# Fitting a minibinder to the sheet of an N-6 DNA methylase

Our target is an N-6 DNA methylase from Lactobacillus crispatus, possibly just one domain of it: MTTISNPPYNMKWKHPFFAMSQSRFAFGLPPENNANYAFIQTALDKNDKAVFLLPNGVLTTSDKEESAIRQALVENNYLELVSY

We begin with this 80-residue minibinder: SRKEAFIVLLEGPGKLSPAEYRRKMTRVINALQEMAREAGKDSREARRLIREARRVVNGDPIDARRAFSILQQIMNIINN

Modelled complex:
């Protein structure tokens, strides 16, 4: 199954109870100050493919947790970046 | 099973060569076409926008801002 997402960018969110036990967060738990990777990880947990049109800030506002998640997604070939 | 996310940036680091951009954007457009068909949103307008996106992506020079705008329109059709 394939999904399309154009979520609200850079939203704050709250970690659910037992977040670290959820399969969608196997590569790490995104920080509460930014939900962008939570949307990406959730879409990939439920679907085979996802397309996101994201502002530049998704990749440049990373802290340590976001960078680790991004690196794991790229290393496992789950993430393709398309910029010109 | 392989999972895959395409993140399309209008402006960002790691700019692709024209050939790489065309290859990756073609995969994105194919995925959007498949999504439109699966959602029952493969309308005449969606098909027109998909054709225009392919033309722009394969143009010389590449109009990346136009391509991004067309993808937004396609996604709006699929999501509504």
């Amino acid at each position: 199954m394939t999904t399309i997402s154009n979520p609200p960018y850079n939203m704050k969110w709250k970690h659910p109870f037992f977040a670290m036990s959820q399969s969608r967060f196997a590569f790490g738990l995104p920080p509460e100050n930014n939900a962008n990777y939570a949307f990406i990880q959730t879409a990939l947990d439920k679907n085979d493919k996802a397309v996101f049109l994201l502002p530049n800030g998704v990749l440049t506002t990373s802290d340590k947790e976001e960078s680790a998640i991004r690196q794991a997604l790229v290393e496992n070939n789950y993430l393709e970046l398309v910029s010109y | 099973s392989r999972k895959e996310a395409f993140i399309v940036l209008l402006e960002g680091p790691g700019k692709l060569s024209p050939a790489e951009y065309r290859r990756k954007m073609t995969r994105v457009i194919n995925a959007l076409q498949e999504m439109a068909r699966e959602a029952g949103k493969d309308s005449r307008e969606a098909r027109r926008l998909i054709r225009e996106a392919r033309r722009v992506v394969n143009g010389d020079p590449i109009d990346a801002r136009r391509a991004f705008s067309i993808l937004q329109q396609i996604m709006n059709i699929i999501n509504n």

Every structure and every effect on binding that we discuss is a computer prediction, with no measurement behind it.

Picture the site as a gap in a sheet. Binder residues 4 to 9 form a strand that hydrogen-bonds to target D48 through L54 on one side and target Y78 through V82 on the other. On one face, binder A5 and I7 point toward target residues such as L44, F52 and L79. On the other, the binder's helices cover target I4, V51, L53 and V82, and reach out to target Y84.

All substitutions are in the binder. We compare each mutant with the baseline, meaning the best design so far.

## The end of the strand and its neighboring helices

We start with Y21->D/Q72->I. Y21, in the first helix, lies against target V82 and Y84, while Q72, in the third, touches target L53. Predicted binding is weaker, so the baseline stays. I72 still meets target L53, but D21 only grazes target V82 and S83. Trading an aromatic ring for a short, charged group probably leaves this greasy patch poorly covered, though either substitution could contribute.

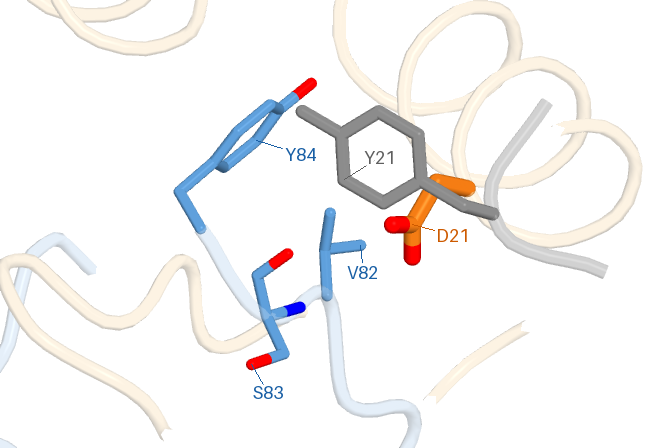
Y21->D near target V82, S83 and Y84, with the old side chain in gray, the new one in orange and target residues in blue. Throughout, dashed lines are the polar contacts of just the one model drawn; only those that persist from model to model count as bonds in the text.

Now consider L9->E/Y21->W. L9 ends the strand, touching target L54 and S83, and Y21 again starts against target V82 and Y84. The modelled interaction gets stronger, and this mutant becomes the baseline. E9 rests on target L54 and L59 and keeps the backbone bond to target V82, while W21 covers target S83 and Y84. A broad ring and a side chain with a nonpolar stem and polar tip plausibly suit this edge of the site, but we cannot divide the credit.

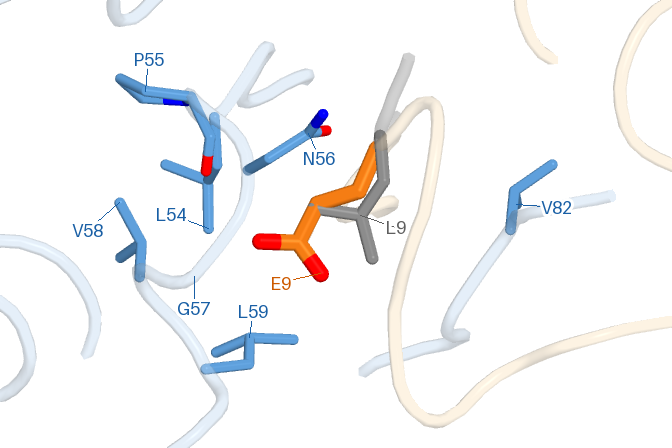
L9->E beside target L54 through L59 and V82.

Next comes E9->D/E11->D, which shortens two acids. E9 leans on target L54 and L59, and the backbone of E11 bonds to target N56. Predicted binding hardly moves, and we keep both glutamates. D9 gives up its packing but hydrogen-bonds to target G57 and T60, while D11 makes only glancing contact. The polar bonds may make up for what is lost.

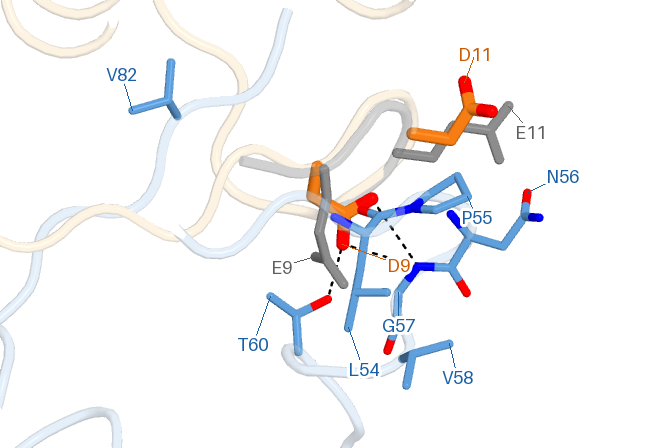
E9->D/E11->D near target L54, N56, G57, T60 and V82.

## The helical flank and the strand pairing

In E38->K/I78->L, we replace binder E38, which hydrogen-bonds to target T2, and binder I78, which touches target I4. The calculation rates the two designs about equally, so the baseline stands. Neither new side chain holds a lasting contact with the target, which suggests that these peripheral contacts matter little.

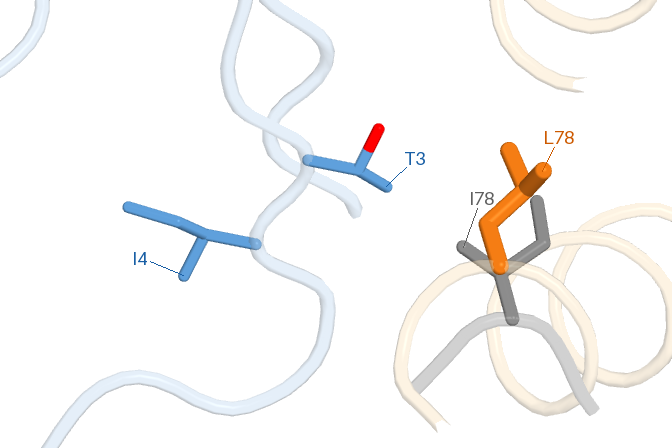
I78->L beside target T3 and I4.

What about A5->P/E11->Q? A5 touches target A50 and pairs its backbone with target E80, while E11 has its backbone bond to target N56. Predicted binding is much weaker, and we discard the mutant. The model can no longer place the binder reliably, so there are no new contacts to read. Proline is the natural suspect, because it lacks the amide hydrogen that strand pairing uses and restricts the backbone's shape.

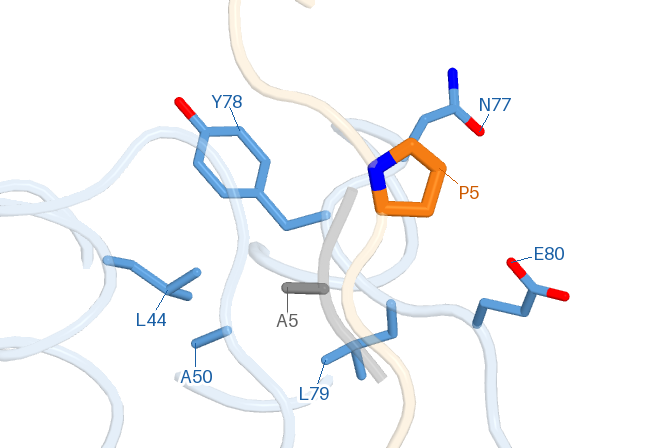
A5->P among target L44, A50 and N77 through E80.

L32->W/M35->W puts two large rings on the first helix. L32 contacts target I4 and V51, and M35 spreads over target T2, T3, I4, A50 and V51. The calculation disfavors the pair, and the baseline holds. W32 additionally reaches target L53, but W35 retains only target T2 and I4, and binder V28 loses target V51. Rigid rings may fit this surface less closely than the smaller, more flexible originals.

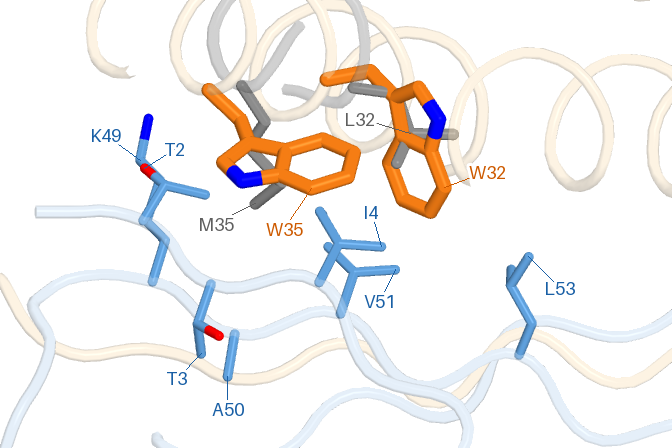
L32->W/M35->W facing target T2 through I4, K49 through V51, and L53.

Take E9->S/K24->Y. E9 sits against target L54 and L59, while K24 forms a salt bridge with target E80 and touches target V82. The modelled interaction gets weaker, so neither is adopted. S9 scarcely reaches target L54 and N56, and Y24 lies on target E80 and V82 with no charge to offer. Serine supplies neither glutamate's packing nor aspartate's hydrogen bonds, but the missing salt bridge could equally explain the loss.

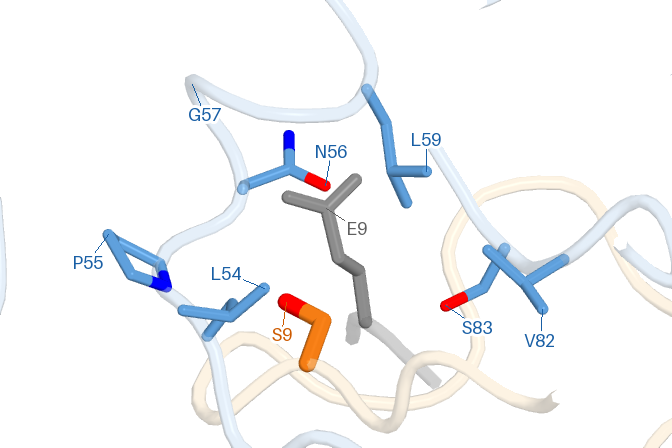
E9->S near target L54 through G57, L59, V82 and S83.

## Along the binder's strand

We turn to E4->T/N30->D. The backbone of E4 pairs with target D48 and A50, and N30 has no lasting contact with the target. Predicted binding is stronger, giving us a new baseline. T4 keeps the pairing and adds contact with target E80, binder K3 gains a bond to the backbone of target D45, and D30 stays clear of the interface. Threonine suits strands and removes a negative charge near the target's acids. That is a reasonable explanation, although we never see it apart from D30.

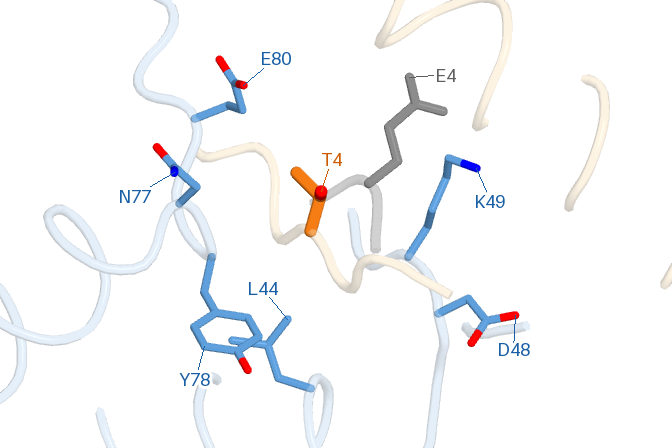
E4->T near target L44, D48, K49, Y78 and E80.

A5->L/L71->F enlarges two nonpolar residues. In this baseline A5 touches target L44 and F52, and L71 touches target L53. This mutant is disfavored by the calculation and set aside. F71 still meets target L53, while L5 now reaches target I40, A50 and L79 as well. However, binder K3 loses its bond to target D45 and binder T4 loses target E80. Leucine may fill the pocket at the cost of nudging its neighbors out of position.

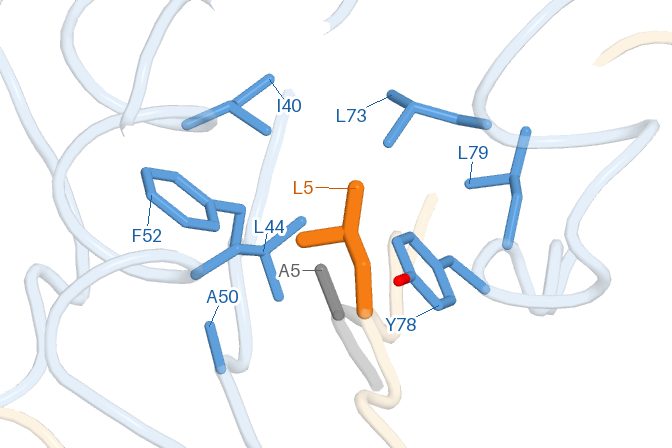
A5->L surrounded by target I40, L44, A50, F52, Y78 and L79.

With A5->K/F6->N we change adjacent strand positions. A5 faces target L44 and F52, and F6, on the opposite face, lies against target V51 and E80. The modelled interaction gets far weaker, and we stay with the baseline. No trustworthy arrangement of the complex emerges. Presumably a charge in a nonpolar pocket, the loss of the ring, or both undermine the strand's fit.

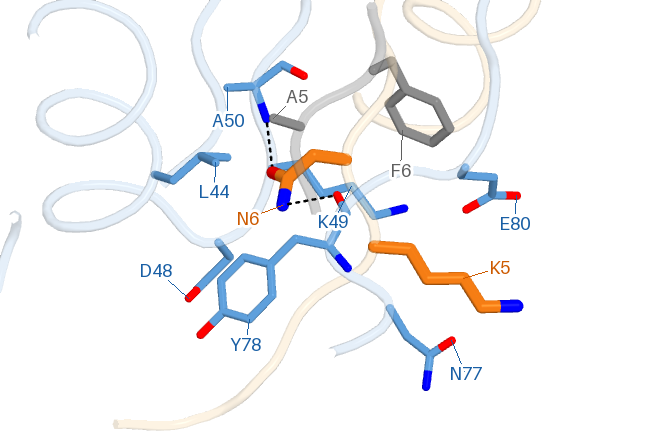
A5->K/F6->N near target L44, D48 through A50, and N77, Y78 and E80.

One step along is F6->Y/I7->K. F6 contacts target V51 and E80, while I7 nestles among target F52, L54, L59, L79 and L81. Predicted binding is much weaker, and the baseline is unchanged. The backbone pairing survives, but K7 loses target F52 and L79, and Y6 loses target V51. Burying lysine among such greasy residues is probably costly, and tyrosine's hydroxyl may add to the problem.

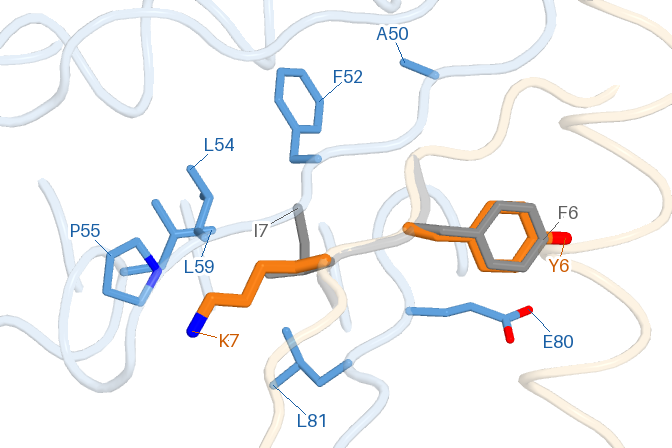
F6->Y/I7->K with target A50, F52, L54, L59, E80 and L81.

## The loops and the pocket by target L44

Our next mutant is L16->M/I78->F. L16, in a loop, touches target V82 and pairs its backbone with target S83, while I78 currently has no stable target contact. The calculation favors this pair, and we carry both forward. M16 rests on target S83, and F78 just brushes target I4. Elsewhere, binder E9 gains contact with target N56 and L81 and a bond to the backbone of target G57. The new side chains' own contacts explain little, so the benefit may be indirect.

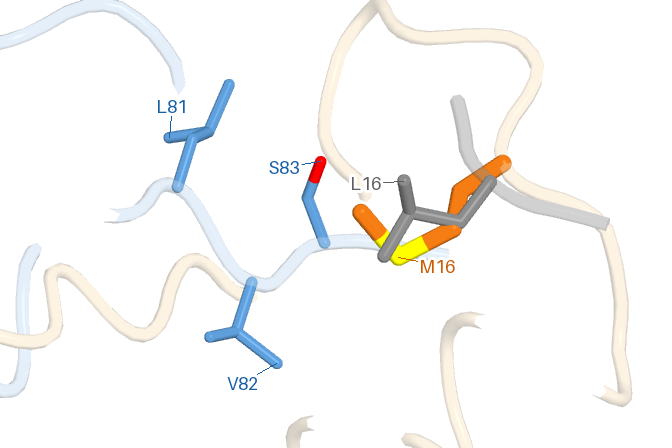
L16->M beside target L81, V82 and S83.

In L10->Y/F68->N, one ring is added and another removed. L10 only skims target L54 and N56, whereas F68 sits on target L53. Predicted binding is essentially unchanged, and we retain the baseline. Y10 covers target L53, L54 and P55 and bonds through its backbone to target L54 and N56, while N68 loses touch with the target. A gain at one position may be cancelling a loss at the other.

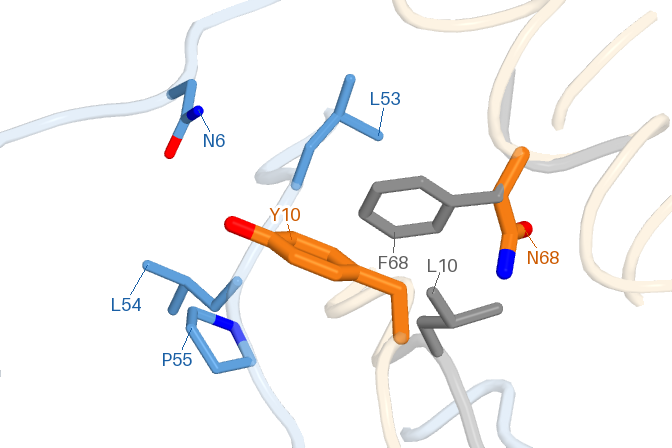
L10->Y/F68->N around target N6, L53, L54 and P55.

We return to the pocket with A5->V/E11->D. The A5 side chain now touches only target L44, and E11 lightly brushes target N56 and Y84. The modelled interaction stays about level, so the baseline remains. V5 adds target I40, F52 and L79, and the backbone of D11 bonds to target N56. The pocket seems to accommodate valine, although the added contacts bring this pair no net benefit.

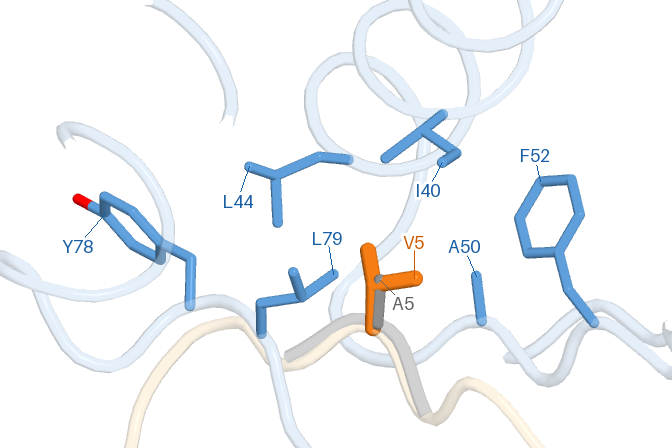
A5->V among target I40, L44, A50, F52, Y78 and L79.

Then we try A5->L/I62->K, starting from A5 against target L44 and binder I62 against target Y84. Predicted binding is weaker, and neither substitution is kept. K62 largely lets go of target Y84. L5 again fills out the pocket, and again binder K3 and T4 lose their contacts with target D45 and E80. Seeing this with two different partners hints that leucine is too bulky here, though neither mutant isolates it.

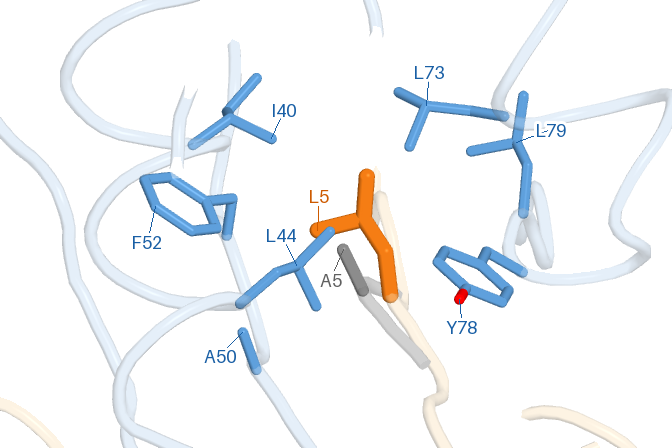
A5->L within reach of target I40, L44, A50, F52, L73 and L79.

## The sheet beneath the binder's helices

Consider F6->A/F78->L. F6 lies on target V51 and E80, and binder F78 grazes target I4. The calculation strongly disfavors this mutant, so both phenylalanines stay. A6 keeps its backbone bonds but loses its side-chain contacts, and L78 has no steady hold on the target. Leucine at 78 was tolerated earlier, which points toward a cavity at position 6, although part of the F78 baseline's advantage may also be lost.

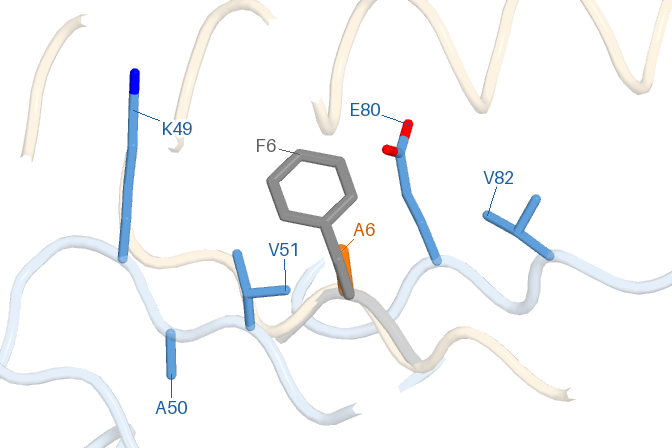
F6->A near target K49, A50, V51, E80 and V82.

M35->Q/I62->L changes both flanks. M35 covers target T2, T3 and I4, and I62 meets target Y84. The modelled interaction gets much weaker, and we keep the baseline. Q35 retains target T2 and I4, and L62 still touches target Y84, while binder G12 loses its backbone bond to that tyrosine. These modest shifts do not explain so large a drop. Possibly glutamine is too polar for its surroundings.

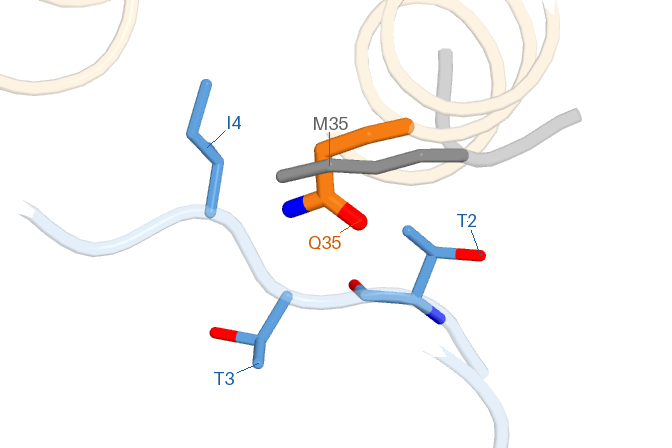
M35->Q beside target T2, T3 and I4.

Back on the strand, we make T4->L/V8->F. T4 pairs with target D48 and A50 and touches target E80, while V8 pairs with target F52 and L54 and abuts target L53. Predicted binding is far weaker, so the pair is dropped. The model finds no dependable placement for the binder. Both substitutions replace compact, strand-favoring residues with larger ones, and crowding is a plausible cause.

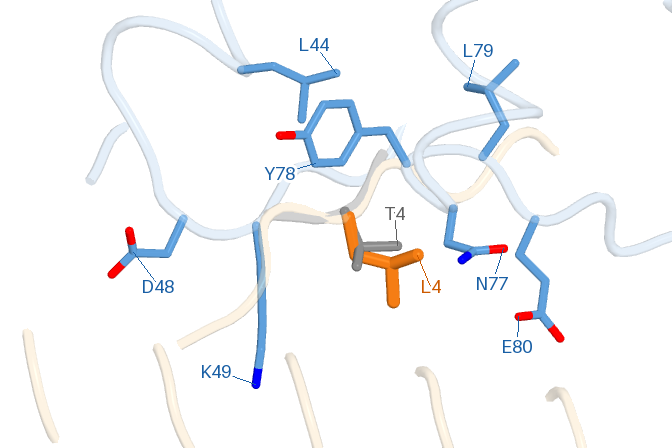
T4->L near target L44, D48, K49 and N77 through E80.

Now take F6->M/L10->F. F6 rests on target V51 and E80, and L10 makes slight contact with target L54 and N56. The calculation disfavors the mutant, leaving the baseline in place. F10 meets target L54 and P55 and gains backbone bonds, much as tyrosine did. M6 contacts target K49 instead of V51 and E80, which suggests that a flexible chain cannot stand in for the ring.

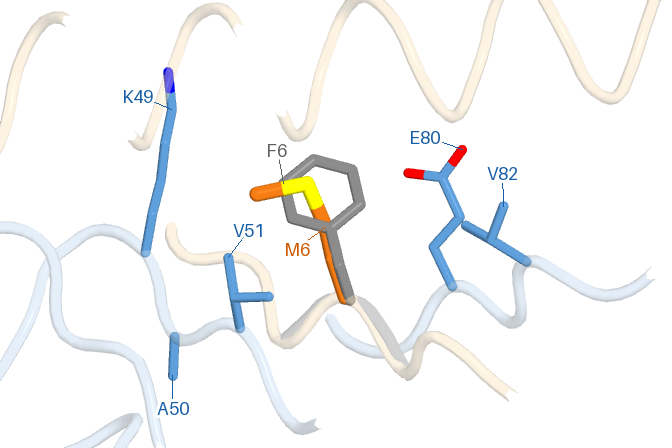
F6->M beside target K49, A50, V51, E80 and V82.

## The interface as a whole

The best design carries E4->T/L9->E/L16->M/Y21->W/N30->D/I78->F. Its predicted binding is much stronger than that of the starting design, and its interface is modelled with confidence.

Here is its sequence: SRKTAFIVELEGPGKMSPAEWRRKMTRVIDALQEMAREAGKDSREARRLIREARRVVNGDPIDARRAFSILQQIMNIFNN

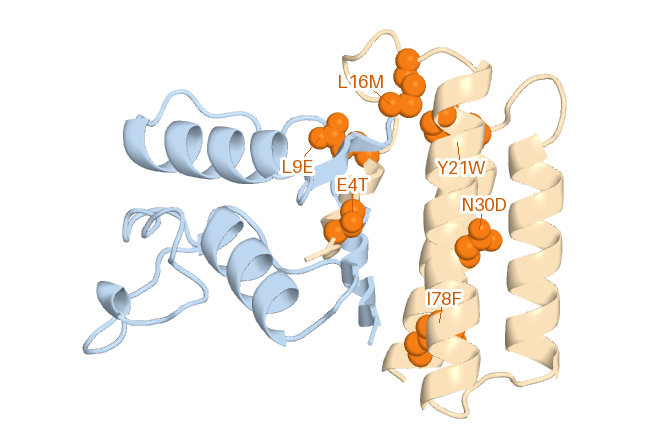
The final complex, with the target in pale blue, the binder in pale orange and the side chains that differ from the start as orange spheres.

So what does this target want? Above all, the predictions favor a strand, binder positions 4 to 9, whose backbone pairs with the target on both sides. Along it they favor threonine at 4, a small nonpolar residue such as alanine or valine at 5, phenylalanine at 6, isoleucine in the hydrophobic pocket at 7 and compact valine at 8. At 9, glutamate or aspartate can reach the target loop around G57.

Around the strand, the favored design has an aromatic at 21 and isoleucine at 62 against target Y84, methionine at 35 over target T2 through I4, and positive residues at 24 and 27 near target E80. Binder positions 11, 38 and 68 appear more forgiving.

The predictions argue against proline or buried lysine in the strand, leucine at 5, extra bulk at 4 and 8 or at 32 and 35, and replacing F6. Because the substitutions came in pairs, each of these preferences is an inference. Taken together, they favor preserving the strand's close fit over simply adding contacts.